# Designing a minibinder against a Cytophagales STAS/SEC14 domain-containing protein

The target was a STAS/SEC14 domain-containing protein from Cytophagales.

Target sequence: MAVVHKSAALIIHYHAATAVLEAEWLGFVSSEQLRSGLQELLRHGRLRRVRGWIANHKQMRTIRLDDQEWMLEQFIPRVAELPLVRLGLVYSDDPLNRMAIKRVISSGSKMLPCQIEFFSETQQAQQWVGEGATNALPQL

Starting minibinder sequence: QEELKELLKGMSKEERKELLKEIVAAIRRAAGSDEEFEAGLQELYAFLQEMGFEDDAKILAALKKAQQ

Backbone model:
Amino acid sequence: MAVVHKSAALIIHYHAATAVLEAEWLGFVSSEQLRSGLQELLRHGRLRRVRGWIANHKQMRTIRLDDQEWMLEQFIPRVAELPLVRLGLVYSDDPLNRMAIKRVISSGSKMLPCQIEFFSETQQAQQWVGEGATNALPQL
Amino acid sequence: QEELKELLKGMSKEERKELLKEIVAAIRRAAGSDEEFEAGLQELYAFLQEMGFEDDAKILAALKKAQQ
Repeated sequence: MAVVHKSAALIIHYHAATAVLEAEWLGFVSSEQLRSGLQELLRHGRLRRVRGWIANHKQMRTIRLDDQEWMLEQFIPRVAELPLVRLGLVYSDDPLNRMAIKRVISSGSKMLPCQIEFFSETQQAQQWVGEGATNALPQL
Repeated sequence: QEELKELLKGMSKEERKELLKEIVAAIRRAAGSDEEFEAGLQELYAFLQEMGFEDDAKILAALKKAQQ
């Protein structure tokens, strides 16, 4: 596991053994921080051809409504272009974030050709997403 | 939010108004900035519209204006 990006609002972890990307969001994230962070996630996702994605919202506060709309319109379609097998989301401690993320995923999941699950704990998401990415690898 | 939806369904309009005042106050206390508070109110407003409580969403808008 390696940190491939780190800012006040976002830490991106890469799990090379399983080709899993983990986005760890921290605090109340401004529109600029959110949108630039999501674009950086897409850059790493494409560069590494990630097979699993963990959206870790555990410590994230709520998201502005217009940023949720931007995610649905500009981010989710780009995620759909990645060869993802599983997308694991970790629930935030902030109930307003949980509402926001559920709205984005409920609206956007039809565009995503991967399995999508929510988890209370980061380790559960890591295990489930990693299993999916590993099982999809060719055997020889 | 599933718990909030079920609670609101069982309440009168007046009861919902009083609960919304408490929720707004809780959002205010939890927010670390005015920017975060505004985002929280936007989320509550969107929730009320999605659940069919459009009258309550109008009440929320009035409560927000009254804080100024």

All structures and binding changes described here were computed, not measured, and reflect how a structure prediction model judged each variant's interface.

## Helix 3 beside the target's Phe28 and Arg64

Round 1 tried Ala39Asn in the binder's third helix, and the result was a large predicted loss. Ala39 had rested against the target's loop residues Phe28 and Arg64. With asparagine there, the model could not place the binder reliably. A polar amide may have been a poor match for a spot lined by an aromatic ring. The starting design remained the current lead.

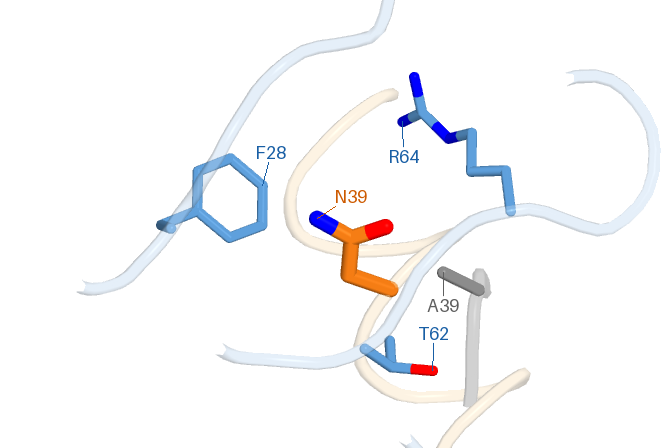
Ala39Asn beside the target's Phe28, Thr62 and Arg64, with the old side chain in gray, the new one in orange and target residues in blue. Each close-up shows one of several predicted models, with close polar atoms joined by dashes; a bond that most other predictions lack is treated as absent in the text.

Round 2 combined Glu35Gln, Ala39Ser and Phe47Gln, all in helix 3, and came out far behind in the prediction. Glu35 had lain against the target's Phe28 and formed a salt bridge with its Arg64, while Phe47 had leaned on the target's Met99. The edits removed a charge and made two nonpolar positions polar. No dependable complex emerged, and the loss could not be assigned to any one edit. None was kept.

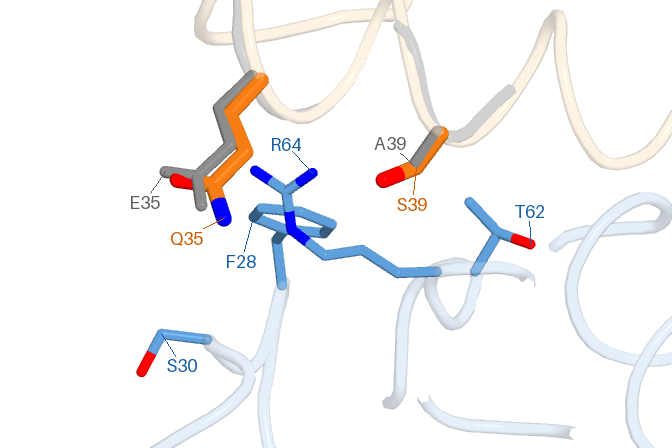
Ala39Ser and Glu35Gln, laid onto the earlier design's pose, near the target's Phe28, Ser30, Thr62 and Arg64.

Gly40Tyr, in round 3, was predicted to impair binding severely and was dropped. Gly40, in helix 3, had only grazed the target's Thr62 and Leu96, and the variant's position on the target was uncertain. Glycine lets a helix approach a surface very closely, so there may have been too little room for a ring.

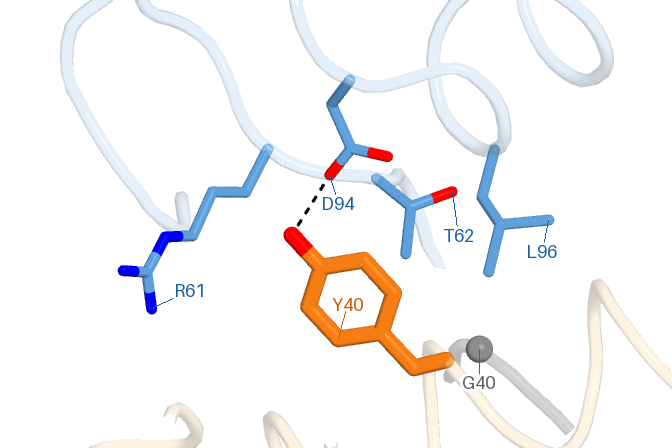
Gly40Tyr among the target's Arg61, Thr62, Asp94 and Leu96.

Round 4 made Ala39Val, which came out ahead in the prediction. Valine touched the same target residues as alanine, Phe28 and Arg64. Its extra methyl groups probably filled the space against the ring and the arginine's hydrocarbon stem more fully. Since the similarly sized asparagine had fared badly, the spot appeared to favor nonpolar bulk. The Val39 design became the current lead.

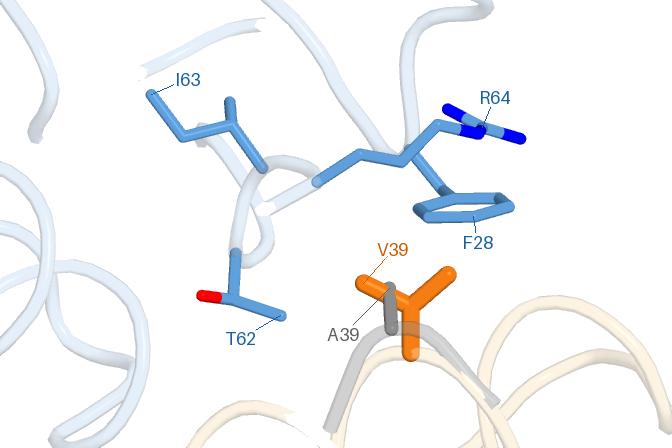
Ala39Val next to the target's Phe28, Thr62, Ile63 and Arg64.

## Helix 3 and the end of helix 2

In round 5, Ala30Lys, Gly40Tyr and Leu41Ile together gave a large predicted loss. The backbone of Ala30, in helix 2, had made a hydrogen bond to the target's Arg61, whereas Leu41, in helix 3, had no consistent target contact. The model found no trustworthy arrangement for the variant. Tyrosine at position 40 had already been damaging alone and may have been enough to explain this. All three edits were discarded.

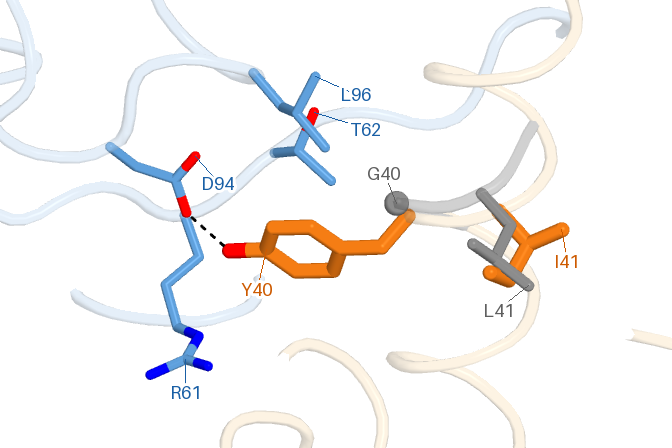
Gly40Tyr and Leu41Ile, shown with the target's Arg61, Thr62, Asp94 and Leu96.

Round 6 tested Glu43Asn, and predicted binding was essentially unchanged. Glu43, in helix 3, had hydrogen-bonded to the target's Gln68, formed a salt bridge with Arg103 and lain against Leu96, Met99 and Ala100. The shorter, neutral asparagine gave up the salt bridge and that nonpolar packing. It kept the bond to Gln68 and made hydrogen bonds to the target's Thr62, Arg103 and Ile63 backbone, while the binder's Val39 gained contact with Thr62. The exchange seemed to balance, suggesting that position 43 did not need a charge. The current lead kept Glu43.

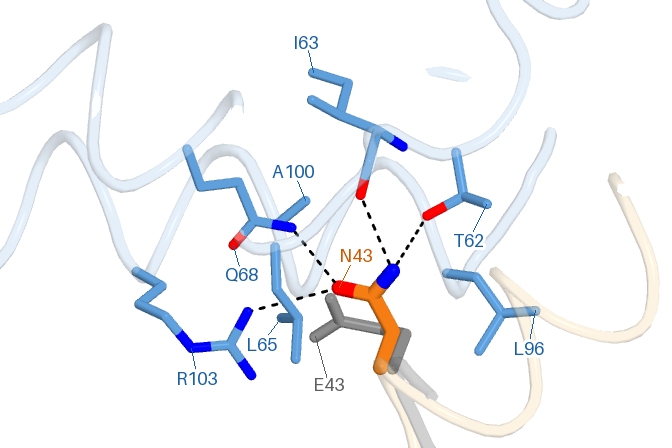
Glu43Asn surrounded by the target's Thr62, Ile63, Leu65, Gln68, Leu96, Ala100 and Arg103.

Ala31Ile, Glu35Ala and Glu43Leu made up round 7, which fell far behind in the prediction. Ala31, in the loop after helix 2, had only brushed the target's Arg61. The other two edits removed the acids that paired with the target's Arg64 and Arg103, and leucine could not hydrogen-bond to Gln68 as glutamate and asparagine had. Losing these polar links was a plausible cause, but with no reliable model of the complex it remained a guess. The current lead stood.

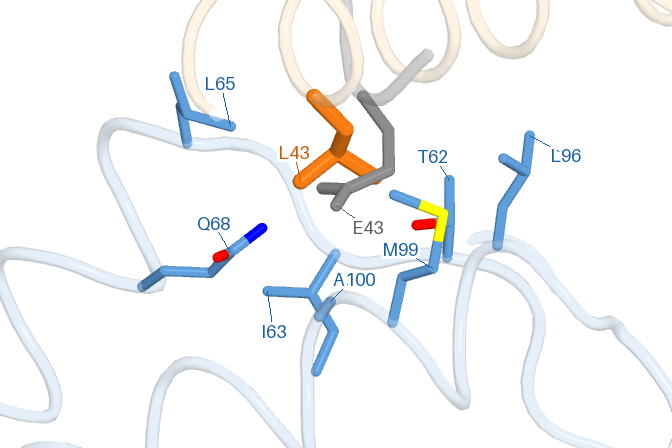
Glu43Leu with the target's Thr62, Ile63, Leu65, Gln68, Leu96, Met99 and Ala100.

Round 8 brought Glu35Phe, Glu36Asp and Leu44Ala into helix 3, for a steep predicted loss. Glu36 had lain against the target's Phe28 and Arg61 and formed a salt bridge with the latter, while Leu44 had made only slight contact with Leu96. Phenylalanine could not replace the salt bridge from position 35, and aspartate may have been too short at position 36. The binder had no well-defined placement, the effects could not be separated, and the set was left behind.

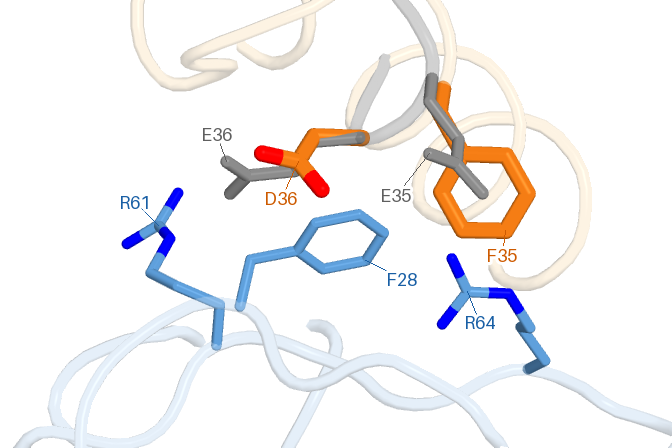
Glu36Asp and Glu35Phe, overlaid on the earlier design's pose, beside the target's Phe28, Arg61 and Arg64.

## Around the target's Arg61

Round 9 tried Ala30Lys alone, and it came out behind in the prediction. The backbone hydrogen bond from position 30 to the target's Arg61 disappeared, leaving only a glancing contact. Lysine has the same backbone as alanine, so the effect was presumably indirect: its long, positive side chain may have pushed the arginine away. Ala30 stayed.

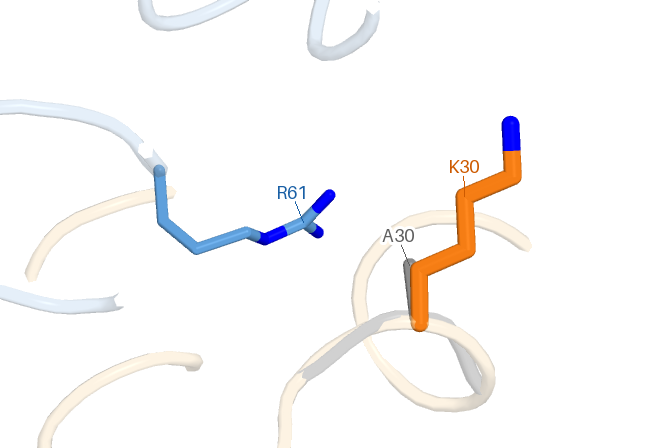
Ala30Lys near the target's Arg61.

Round 10 applied Gly40Tyr by itself to the current lead, and the predicted loss was large. The glycine's light contact with the target's Thr62 and Leu96 gave way to a complex the model could not settle. Having valine at position 39 evidently did not make the neighboring ring acceptable, and Gly40 was retained.

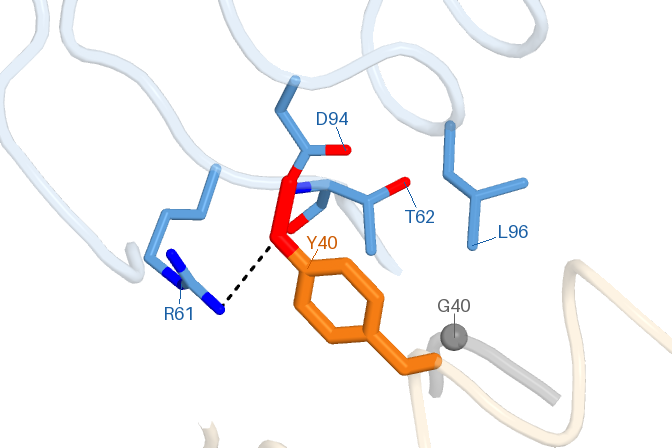
Gly40Tyr with the target's Arg61, Thr62, Asp94 and Leu96 around it.

Glu36Ala, in round 11, was predicted to impair binding heavily. Glu36 had sat close to the target's Asp94, so removing its charge could have eased a repulsion. However, alanine also lacked the acid that paired with the target's Arg61 and the length that covered Phe28 and Arg61, and no convincing binding arrangement remained. Those interactions apparently outweighed any cost of the nearby like charge. The current lead kept its glutamate.

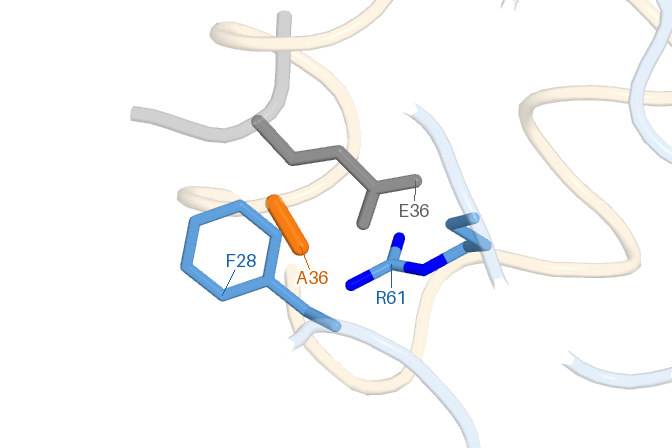
Glu36Ala beside the target's Phe28 and Arg61.

## Around the target's Met99

Round 12 made Gln1Met at the binder's N-terminus and produced a predicted gain. Gln1 had touched the target's Met99 in the starting design but had no consistent contact in the current lead. Methionine settled against Met99, which lay on a target helix. A flexible, nonpolar side chain probably suited that greasy surface better than an amide did. The design with Met1 and Val39 became the current lead.

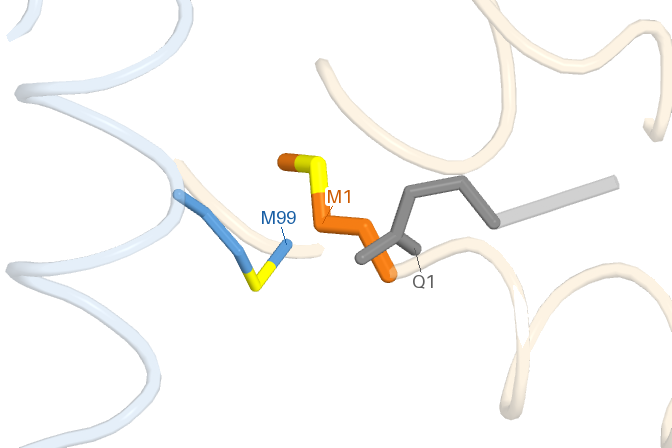
Gln1Met next to the target's Met99.

Round 13 combined Glu36Arg, Glu43Phe and Ala46Arg, which came out far behind in the prediction. Arginine at position 36 put a positive charge where glutamate had paired with the target's Arg61. Phenylalanine at position 43 could not keep the polar links to the target's Gln68 and Arg103. In helix 3, Ala46 had nestled against the target's Leu65, and arginine added both bulk and charge there. The model could not dock the variant with confidence. Round 11 suggested that losing Glu36 might have been enough, and none of the edits was adopted.

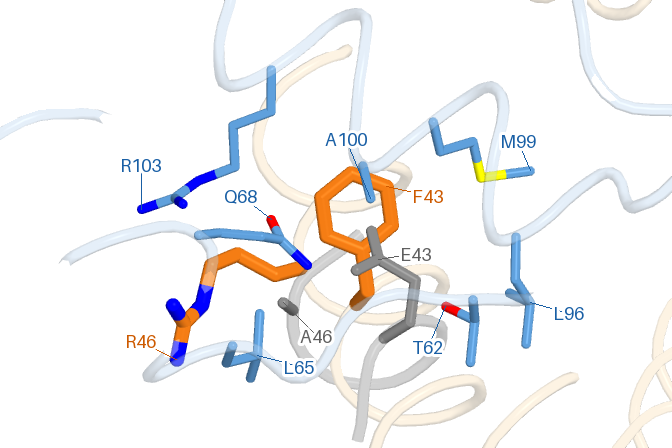
Glu43Phe and Ala46Arg near the target's Thr62, Leu65, Gln68, Leu96, Met99, Ala100 and Arg103.

In round 14, Glu35Asp, Glu43Gln and Phe47Tyr were together predicted to improve binding. Asp35 kept both the contact with the target's Phe28 and the salt bridge to Arg64. Gln43 lost the salt bridge to the target's Arg103 but, unlike asparagine, preserved the packing against Leu96, Met99 and Ala100 along with the hydrogen bond to Gln68. Tyr47 lay on Met99 as phenylalanine had. These contacts did not explain the gain, and no single edit could be credited. All three were carried into the current lead.

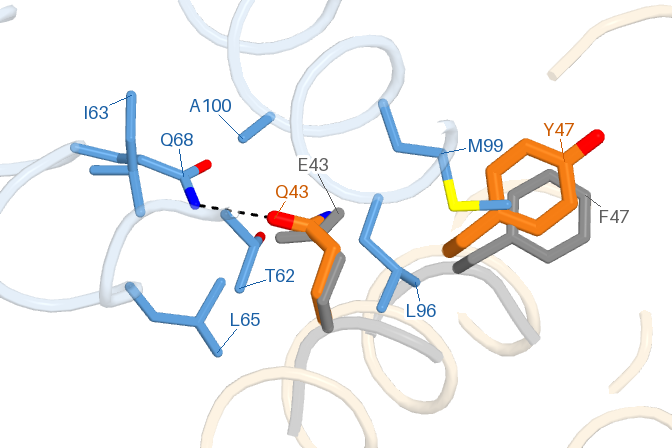
Glu43Gln and Phe47Tyr with the target's Thr62, Ile63, Leu65, Gln68, Leu96, Met99 and Ala100.

## Helices 2 and 3 near the target's Leu96

Round 15 tried Ala26Ser in helix 2, with no appreciable change in the prediction. Although the binder's neighboring Ile27 touched the target's Leu96, neither alanine nor serine at position 26 made a lasting contact. The added hydroxyl apparently had nothing on the target to engage, and Ala26 was kept.

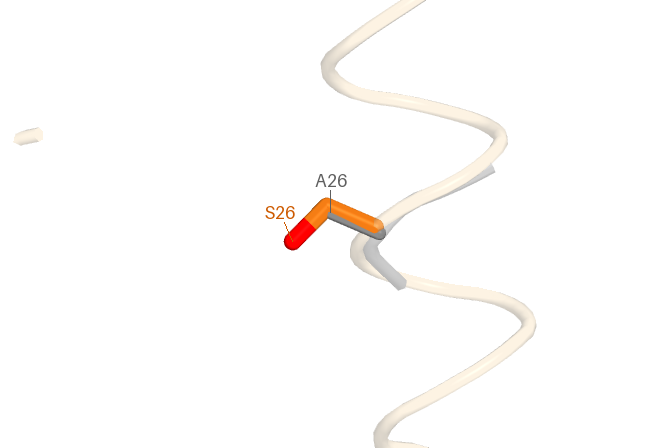
Ala26Ser, with no target residue close enough to be drawn.

Round 16 placed Gly40Tyr in the current lead, and it came out far behind in the prediction. This time the contacts could be read. Tyrosine pressed against the target's Arg61, Thr62, Asp94 and Leu96, and hydrogen-bonded to Arg61, Asp94 and the Thr62 backbone. The binder's Gln43 also gained a hydrogen bond to Thr62, and Glu36 was no longer close to Asp94. However, Ile27 lost its contact with the target's Leu96, and Asp35 lost its contact with Phe28. The ring seemed to have made room by displacing the binder, showing that a well-connected side chain could still belong to a poorer predicted interface. The edit was not kept.

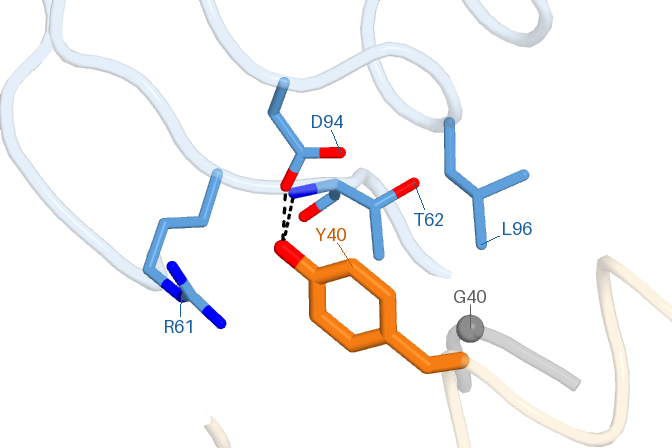
Gly40Tyr set against the target's Arg61, Thr62, Asp94 and Leu96.

## The whole complex

The best design was the lead from round 14, carrying Gln1Met, Glu35Asp, Ala39Val, Glu43Gln and Phe47Tyr. It came out far ahead of the start in the prediction, with a confidently modelled interface.

Final minibinder sequence: MEELKELLKGMSKEERKELLKEIVAAIRRAAGSDDEFEVGLQQLYAYLQEMGFEDDAKILAALKKAQQ

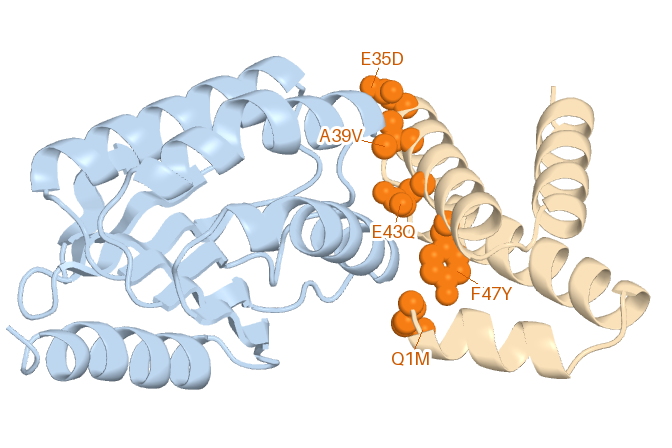
The whole final complex, with the target in pale blue, the binder in pale orange and the side chains that differ from the start as orange spheres.

## What the target wants from a binder

The predictions favored a third helix lying close to the target, with acids facing its loop arginines. Glu36 paired with the target's Arg61 and could not be cut back to alanine. Asp or Glu at position 35 paired with Arg64, although that acid was never removed on its own. Position 39 did best with a compact nonpolar side chain, valine, against the target's Phe28, Thr62 and Arg64.

Position 43 suited a polar side chain able to hydrogen-bond to the target's Gln68, with no need for a charge. Around the target's Met99, the predictions favored methionine at position 1, which also reached Pro95 in the final model, and accepted either Phe or Tyr at position 47. The binder's Ile27, Ala46 and Glu50 met the target's Leu96, Leu65 and Arg103 respectively, but their individual value was untested.

The clearest things to avoid were tyrosine in place of Gly40, asparagine at position 39, alanine at position 36 and lysine at position 30, where alanine preserved the backbone bond to the target's Arg61. Nonpolar residues at positions 35 and 43 appeared only in combinations with large predicted losses, so the case against them was less certain.